# Mutating a nanobody against flavin-dependent thymidylate synthase

The target is flavin-dependent thymidylate synthase from Nocardia.

Target sequence: MSLFVQPHVALIATTSLWLPDTPDYSLGEDSLDDGEELAVFAGRTCYQSWERPNPETATTRGYLKNILRQKHWSVLEHANATFYITGVSRSLTHELIRHRHIPRSELSQRYVDADEINFVIPPLYENDPEAIHDLEQSARAALSKYHKWVDIYRGRGASHKEAREAARAHLPGNAETRIVVTGNYRAWIDFLIQRDADGVDKEMRRIAAWIGRELRDQAPNVFGPSAREIWQPSSTQAA

Starting nanobody, numbered sequentially along the chain: EVQLVESGGGVVQPGGSLRLSCVASRIDVRHHIFAWYRQTPGNQRDWLATINKKDETRYADSVKGRFTVSRDNAKNTVYLQMNSLRPEDTALYYCRDLKLGYWGQGTLVTVSS

A model of the two together, with the target as the first chain:
């Protein structure tokens, strides 16, 4: 059985829209993602702009584009998306937890059974058999030390939890972890600006790009190419 | 010009059933959120049921378990199935597009012995 695991990103929860049963509002006739329409509803509530006299913002899509252009980010904080991410390294999740507005729940190494520990190949090594071979040898040595010291302290009367807590010090940063992460649409924009960019760690950028594609498919008027050019311009030539 | 046209009302005995239809024009019901209401003379319209874009449903306590809202995207129609009807269900019934705020004309339901 291979020690190495492939990454996976799954969108597992999104906001569902329920409109109030009062007569005092009207959205545009066009249909958007529920989180996108929620942002428009919040924006129109803030300014009571239900009459829609401006043709450019009369549609839900047009109003949302104006929200992005005017940087009215707060209305994008109402809609959420939750991802289940597997087959990623502890090194990646140590970086991921620095995003203050993305709550998360991560697999605890204190409860991991040694027989279930997998490892992640760094993207740079994926086409380098010598690097992968050496990485495999390092992982097997780490597992051997982990098992040894779990067994020794179990024999000395330590609980499984205590033994694993200490023995995890032998595990490298590419030990696999699994994590559930939730962010609102504003938080995901900020995350993508920071992590789906040149110079970012290749594993992180791969995961960020994957999250970006899932969000693009879910909410194209916030995360699609046209919208993304507004909040993450591909070219900012200042002459 | 979006139009909602309710039908299926009529006279029925207590314990009977009716299915109301709300046919939409110039919008796609698949992409909108719809609610059913009813009104007795001299009273405000009472909310009964809502169906969202994901076909999740909510009901007022007075009709929960007896009424079911649904839609048929191929017929561009929203339904209200009403079972175990009672005399107090006698009212003018309306569908509403919650996204646009537009109302239908209403269909009358009379429950009498």
């Amino acid at each position: 059985m291979s020690l190495f695991v492939q990454p996976h990103v799954a969108l597992i929860a999104t906001t569902s829209l329920w409109l109030p049963d009062t007569p005092d509002y009207s959205l545009g006739e066009d249909s958007l993602d529920d989180g996108e329409e929620l942002a428009v509803f919040a924006g129109r509530t803030c300014y009571q702009s239900w009459e829609r006299p401006n043709p450019e913002t009369a549609t839900t899509r047009g109003y949302l584009k104006n929200i992005l252009r005017q940087k009215h980010w707060s209305v994008l904080e109402h809609a959420n998306a939750t991802f289940y991410i597997t087959g990623v390294s502890r090194s990646l999740t140590h970086e991921l937890i620095r995003h203050r507005h993305i709550p998360r729940s991560e697999l605890s190494q204190r409860y991991v059974d040694a027989d279930e520990i997998n490892f992640v190949i760094p993207p740079l090594y994926e086409n380098d058999p010598e690097a992968i071979h050496d990485l495999e040898q390092s992982a097997r040595a780490a597992l051997s030390k982990y098992h040894k010291w779990v067994d020794i302290y179990r024999g000395r009367g330590a609980s499984h939890k205590e033994a694993r807590e200490a023995a995890r010090a032998h595990l490298p940063g590419n030990a696999e972890t699994r994590i559930v992460v939730t962010g609102n649409y504003r938080a995901w924009i900020d995350f993508l600006i920071q992590r789906d960019a040149d110079g970012v760690d290749k594993e992180m950028r791969r995961i960020a790009a994957w999250i970006g594609r899932e969000l693009r498919d879910q909410a194209p008027n916030v995360f699609g190419p046209s919208a993304r050019e507004i909040w993450q311009p591909s070219s900012t030539q200042a002459a | 010009e979006v139009q909602l046209v309710e039908s299926g009302g009529g006279v029925v005995q207590p314990g009977g059933s009716l299915r109301l239809s709300c046919v939409a024009s110039r919008i796609d019901v698949r992409h909108h959120i719809f609610a059913w209401y009813r009104q007795t003379p001299g009273n405000q319209r009472d909310w009964l049921a809502t169906i969202n874009k994901k076909d999740e449903t909510r009901y007022a306590d007075s009709v929960k378990g007896r009424f079911t809202v649904s839609r048929d995207n191929a017929k561009n129609t929203v339904y209200l199935q009403m079972n175990s009807l009672r005399p107090e269900d006698t009212a003018l019934y309306y569908c509403r597009d919650l996204k646009l705020g537009y109302w239908g004309q209403g269909t009358l339901v009379t429950v009498s012995s």

All structures and binding effects here are computed predictions, not laboratory measurements.

## Design 1: K53R

In the starting nanobody, our first reference, CDR2 residue K53 forms salt bridges with target D34 and E37 and hydrogen-bonds to the target's L32 backbone. Could you tell me whether K53R is likely to hurt the interaction?

Prediction: No, it probably stays about the same, so the reference stands. Arginine preserves the positive charge and all three contacts.

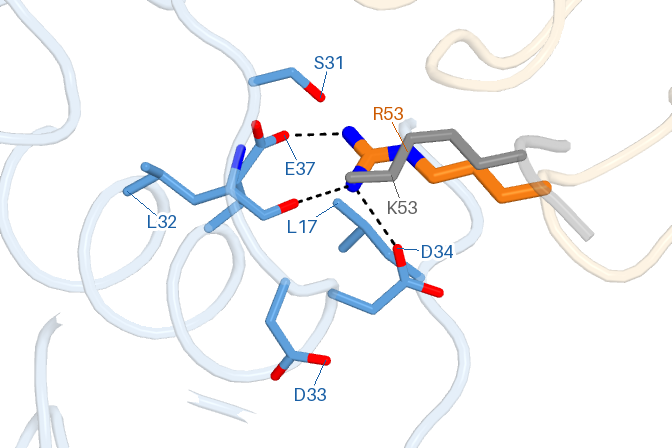
K53R, with the old side chain gray, the new one orange and target residues, including L32, D34 and E37, blue. These views use one predicted model apiece and draw its polar contacts as dashes; the text follows the consensus of the predictions, so the two can differ.

## Design 2: K53P

Does K53P, which replaces that same salt-bridging lysine, give better affinity than the reference has?

Prediction: No, far poorer predicted affinity, and K53 stays. The nanobody cannot be placed reliably on the target. Proline cannot form salt bridges and may also distort the loop.

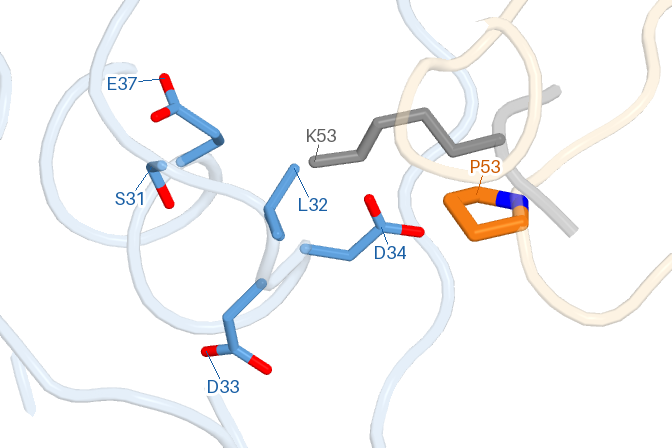
K53P beside target L32, D34 and E37.

## Design 3: R58L

R58, in CDR2, rests against target W18. Can you tell me whether the R58L variant gains or loses affinity?

Prediction: It loses a great deal of modelled affinity and is dropped. No dependable binding arrangement emerges. Arginine's long side chain and flat, charged tip may suit the tryptophan ring in a way leucine cannot match.

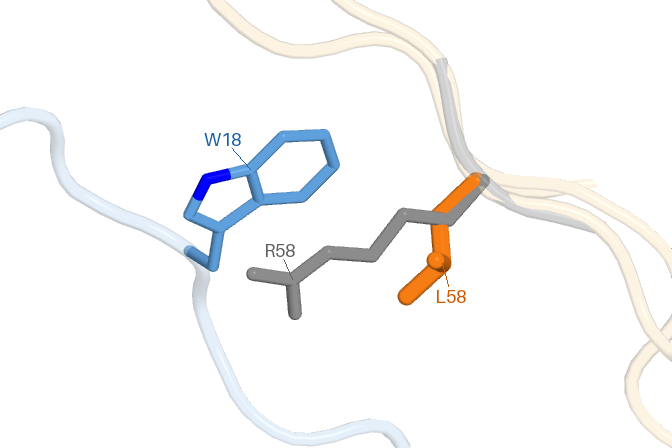
R58L overlaid on the reference pose, with target W18.

## Design 4: H31Y/R58M

H31, in CDR1, touches target S31, while binder R58 meets target W18. If we introduce H31Y/R58M, should we expect improvement?

Prediction: No, expect a steep decline, and neither mutation is kept. The complex is too uncertain to reveal new contacts. Losing R58 is a plausible cause, given design 3, but the tyrosine could contribute.

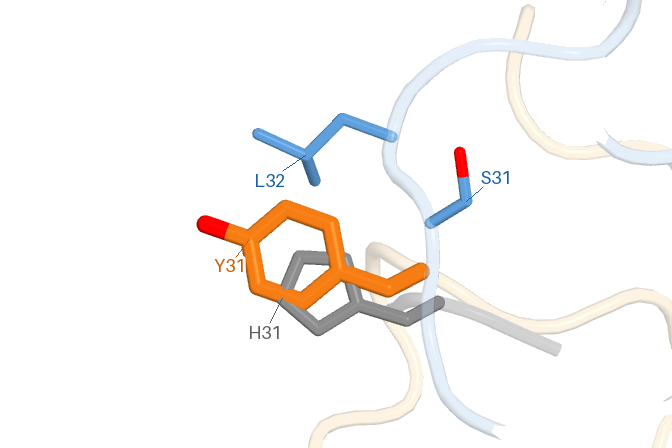
H31Y near target S31 and L32.

## Design 5: H31K

Would you say that H31K, changing only the histidine beside target S31, is likely to hurt the interaction?

Prediction: No, it probably changes little, and we retain H31. Lysine still touches target S31 and adds a hydrogen bond to it through its own backbone, while binder L100 loses one to target S26. These changes may offset each other.

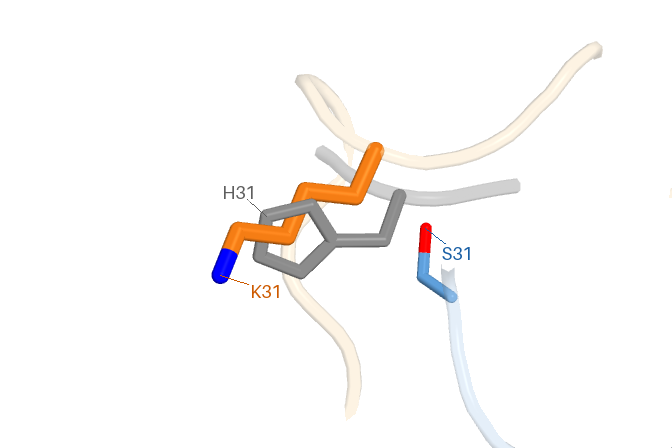
H31K next to target S31.

## Design 6: G101Q

G101, in CDR3, only grazes target Y25. Does G101Q give better affinity than the reference has?

Prediction: Yes, better predicted affinity, making this the new reference. Glutamine hydrogen-bonds to the target backbone at T22 and Y25 and lies against P23 and Y25. Other contacts shift too, but the likely benefit is a polar side chain reaching a loop that glycine leaves almost unused.

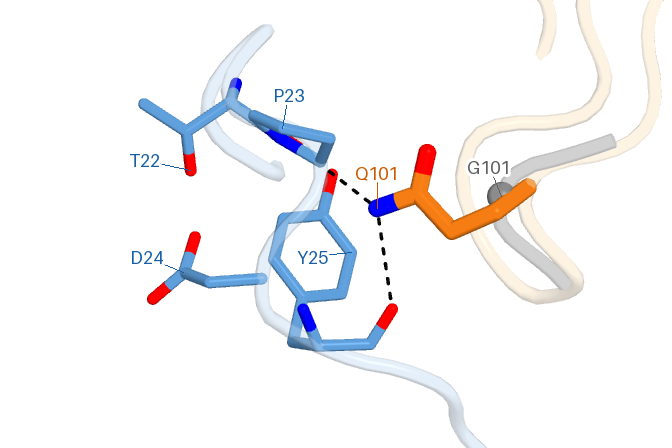
G101Q with target residues T22 through Y25.

## Design 7: R58A/L100I

Binder R58 contacts target W18, and L100, in CDR3, leans on target E29. Does the R58A/L100I variant gain or lose affinity?

Prediction: It loses heavily in computed affinity and is discarded. With no trustworthy structure, we can only infer why: alanine may leave target W18 uncovered, and isoleucine's branching near the backbone may disturb CDR3.

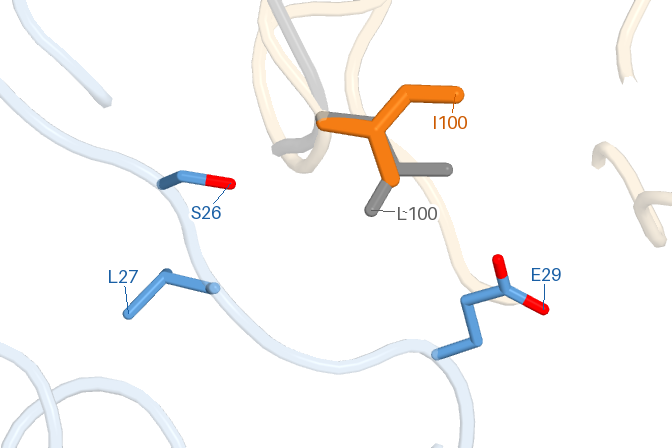
L100I overlaid on the reference pose, near target S26, L27 and E29.

## Design 8: R96Y/K99Y

In CDR3, R96 hydrogen-bonds to the target backbone at D21 and T22. Binder K99 forms a salt bridge with target E37, touches L19 and bonds to the L27 and G28 backbones. Should we expect R96Y/K99Y to improve the binder?

Prediction: No, expect a large decline, so the reference holds. The binding geometry is unresolved. Exchanging two positive charges for bulky rings probably suits this acidic stretch poorly, though their separate effects are unknown.

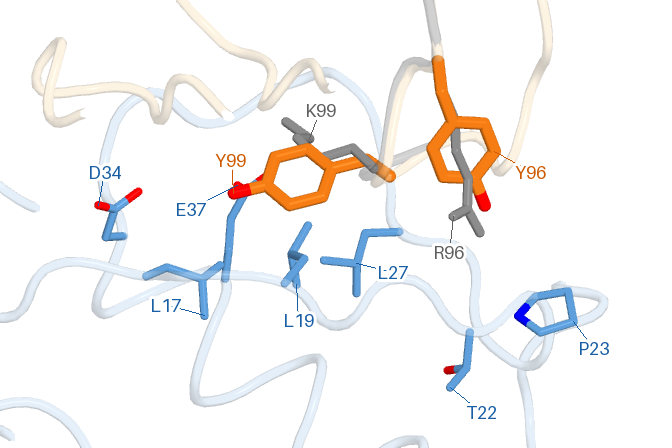
R96Y/K99Y overlaid on the reference pose, with target L19, T22, L27 and E37.

## Design 9: K99M

Could you tell me whether K99M, replacing only the CDR3 lysine paired with target E37, is likely to hurt the interaction?

Prediction: Yes, it likely does, and K99 stays. Methionine retains the contact with target L19 and the backbone bond to L27, but loses the E37 salt bridge and the G28 bond. Binder K53 also loses some contacts. Similar length apparently cannot substitute for charge.

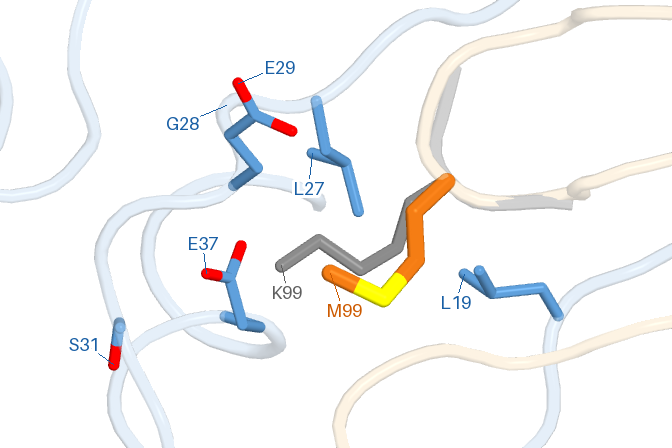
K99M among target L19, L27, G28 and E37.

## Design 10: I33R/L98F

I33, in CDR1, nestles against target L17 and L19. L98, in CDR3, also touches target L19, and its backbone bonds to target Y25. Does I33R/L98F give better affinity than the reference has?

Prediction: No, much poorer modelled affinity, and both are set aside. No reliable complex is found. A charge among these leucines, a larger ring, or both could disrupt the hydrophobic packing.

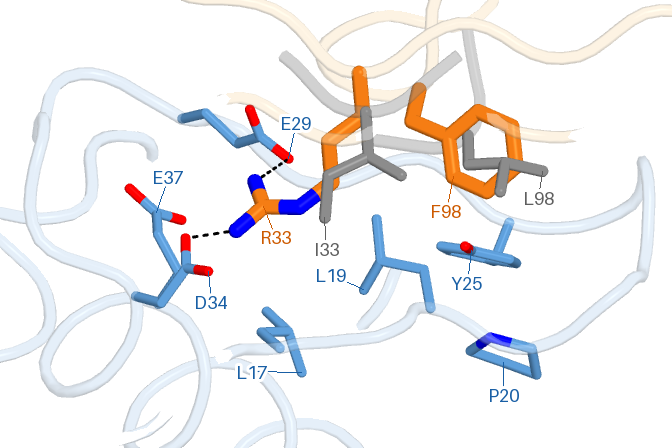
I33R/L98F around target L17, L19 and Y25.

## Design 11: K99I

Return to binder K99 and its salt bridge with target E37. Can you tell me whether K99I gains or loses affinity?

Prediction: It loses predicted affinity and is not kept. Isoleucine sits against target L27 and preserves that backbone bond, but the E37 bridge disappears, as does binder K53's bridge to target D34. As with methionine, the missing charge is the likely cause.

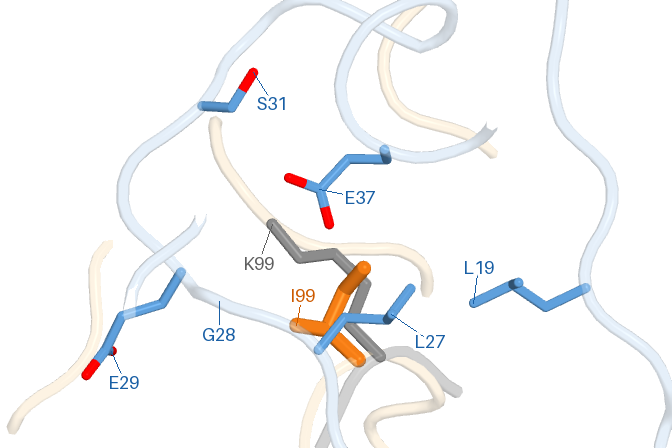
K99I beside target L19, L27 and E37.

## Design 12: R58L

Binder R58 still lies against target W18, but the reference now carries Q101. If we introduce R58L here, should we expect improvement?

Prediction: No, expect another sharp decline, so R58 remains. Placement on the target is again uncertain, suggesting that the added CDR3 contacts cannot make up for this arginine.

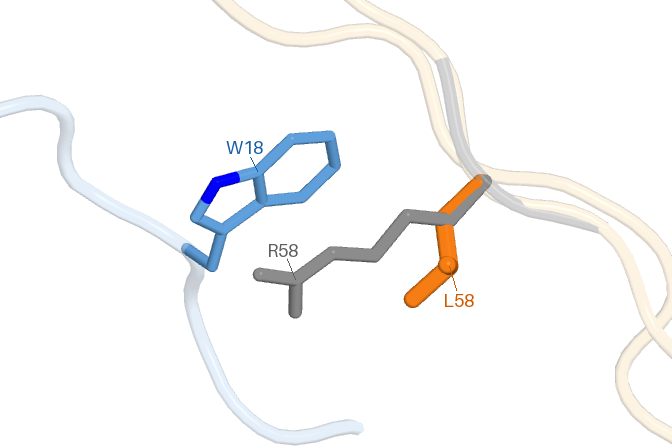
R58L and target W18, with the variant superimposed on the reference pose.

## Design 13: T50V/L100Y

T50, in CDR2, touches target W18, and binder L100 touches target E29. Would you say T50V/L100Y is likely to hurt the interaction?

Prediction: Yes, it likely hurts badly, and the pair is dropped. There is no credible pose whose contacts could explain this. Either the loss of threonine's hydroxyl or the bulk of tyrosine could matter.

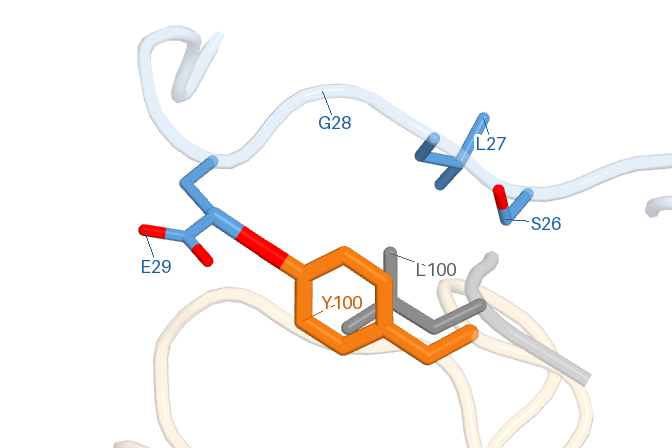
L100Y with target residues S26 through E29.

## Design 14: T50G/K53R

Binder T50 contacts target W18, while binder K53 bridges to target D34 and E37 and bonds to the S31 and L32 backbones. Does T50G/K53R give better affinity than the reference has?

Prediction: Yes, better computed affinity, and both mutations join Q101 in the reference. G50 hardly reaches target W18. R53 keeps both salt bridges, lies against target L32 and D34, and bonds to the L32 and D33 backbones. Glycine may let CDR2 settle differently, but neither mutation can take the credit: K53R alone is neutral in the starting nanobody, and T50G is not tried separately.

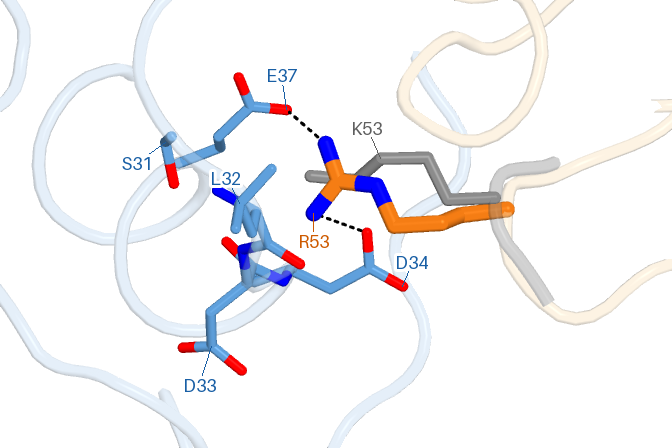
K53R among target L32, D33, D34 and E37.

## Design 15: Q101R

Binder Q101 bonds to the target's T22 and Y25 backbones and touches P23 and Y25. Does the Q101R variant gain or lose affinity?

Prediction: It gains predicted affinity and becomes the reference. Arginine hydrogen-bonds to the target backbone at P20, D21, P23 and Y25 and rests against D24 and Y25. Binder R96 also gains a salt bridge to target D24. Arginine's several hydrogen-bond donors probably suit this loop's backbone carbonyls.

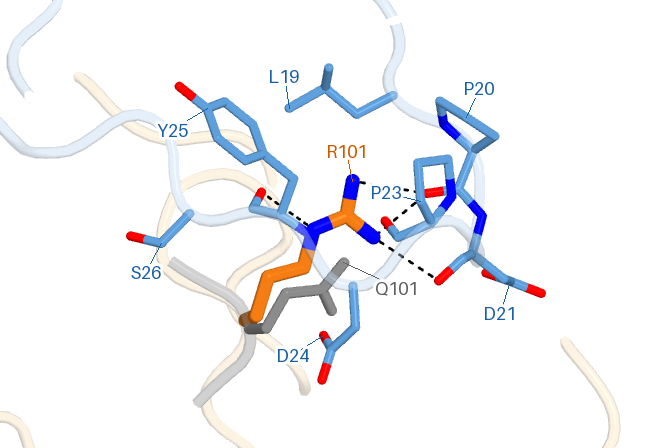
Q101R with target P20, D21, P23, D24 and Y25.

## Design 16: N52M

N52, in CDR2, is another neighbour of target W18. If we introduce N52M, should we expect improvement?

Prediction: No, expect a severe decline, so N52 stays. The nanobody has no well-defined placement. The longer methionine may crowd the tryptophan, or asparagine may help shape CDR2.

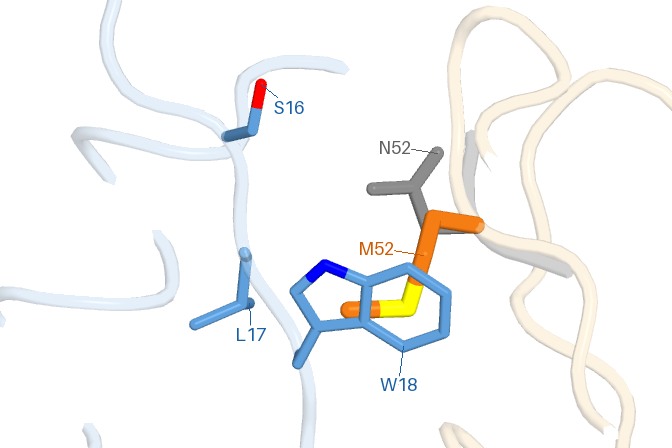
N52M overlaid on the reference pose, near target S16, L17 and W18.

## Design 17: R101S

Binder R101 bonds along the target backbone between P20 and Y25. Could you tell me whether R101S is likely to hurt the interaction?

Prediction: Yes, it likely hurts greatly, and R101 is retained. Serine only brushes target D24 and Y25, and binder R96 loses its bridge to D24. Although polar, serine appears too short to make arginine's hydrogen bonds.

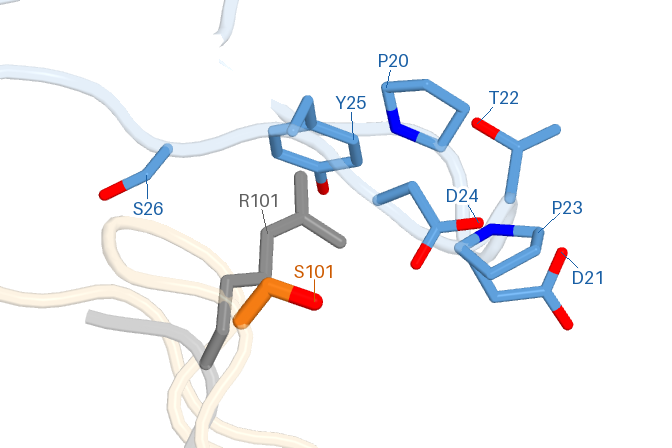
R101S with target residues P20 through S26.

## What the predictions favor

The best overall is design 15, which carries T50G/K53R/G101R and is predicted to bind far better than the starting nanobody.

Final sequence: EVQLVESGGGVVQPGGSLRLSCVASRIDVRHHIFAWYRQTPGNQRDWLAGINRKDETRYADSVKGRFTVSRDNAKNTVYLQMNSLRPEDTALYYCRDLKLRYWGQGTLVTVSS

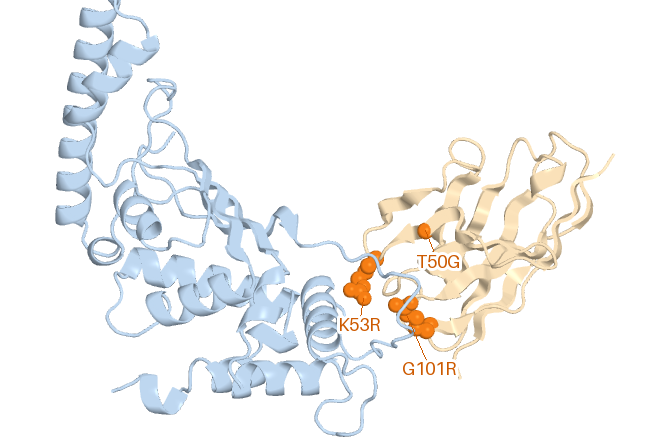
The final complex, with the target pale blue, the binder pale orange and the side chains that differ from the start as orange spheres.

The predictions favor long, positively charged side chains facing the target's acidic loop and adjoining helix. Binder position 53 takes lysine or arginine to pair with target D34 and E37, and lysine at 99 also reaches E37. At binder position 101, arginine is preferred to glutamine, and glutamine to glycine, apparently for bonding to the loop's backbone, while nearby R96 meets target D24.

The modelled interface also uses the binder's hydrophobic I33 and L98 against the target's L17 and L19 patch, and its N52 and R58 against target W18. Glycine is accepted at binder position 50, at least alongside R53.

The predictions argue against proline at 53, methionine at 52, leucine at 58, hydrophobic replacements at 99 and a short side chain at 101. Mutations at 33, 96, 98 and 100 fare poorly but appear only in pairs, so those positions' individual needs are less certain.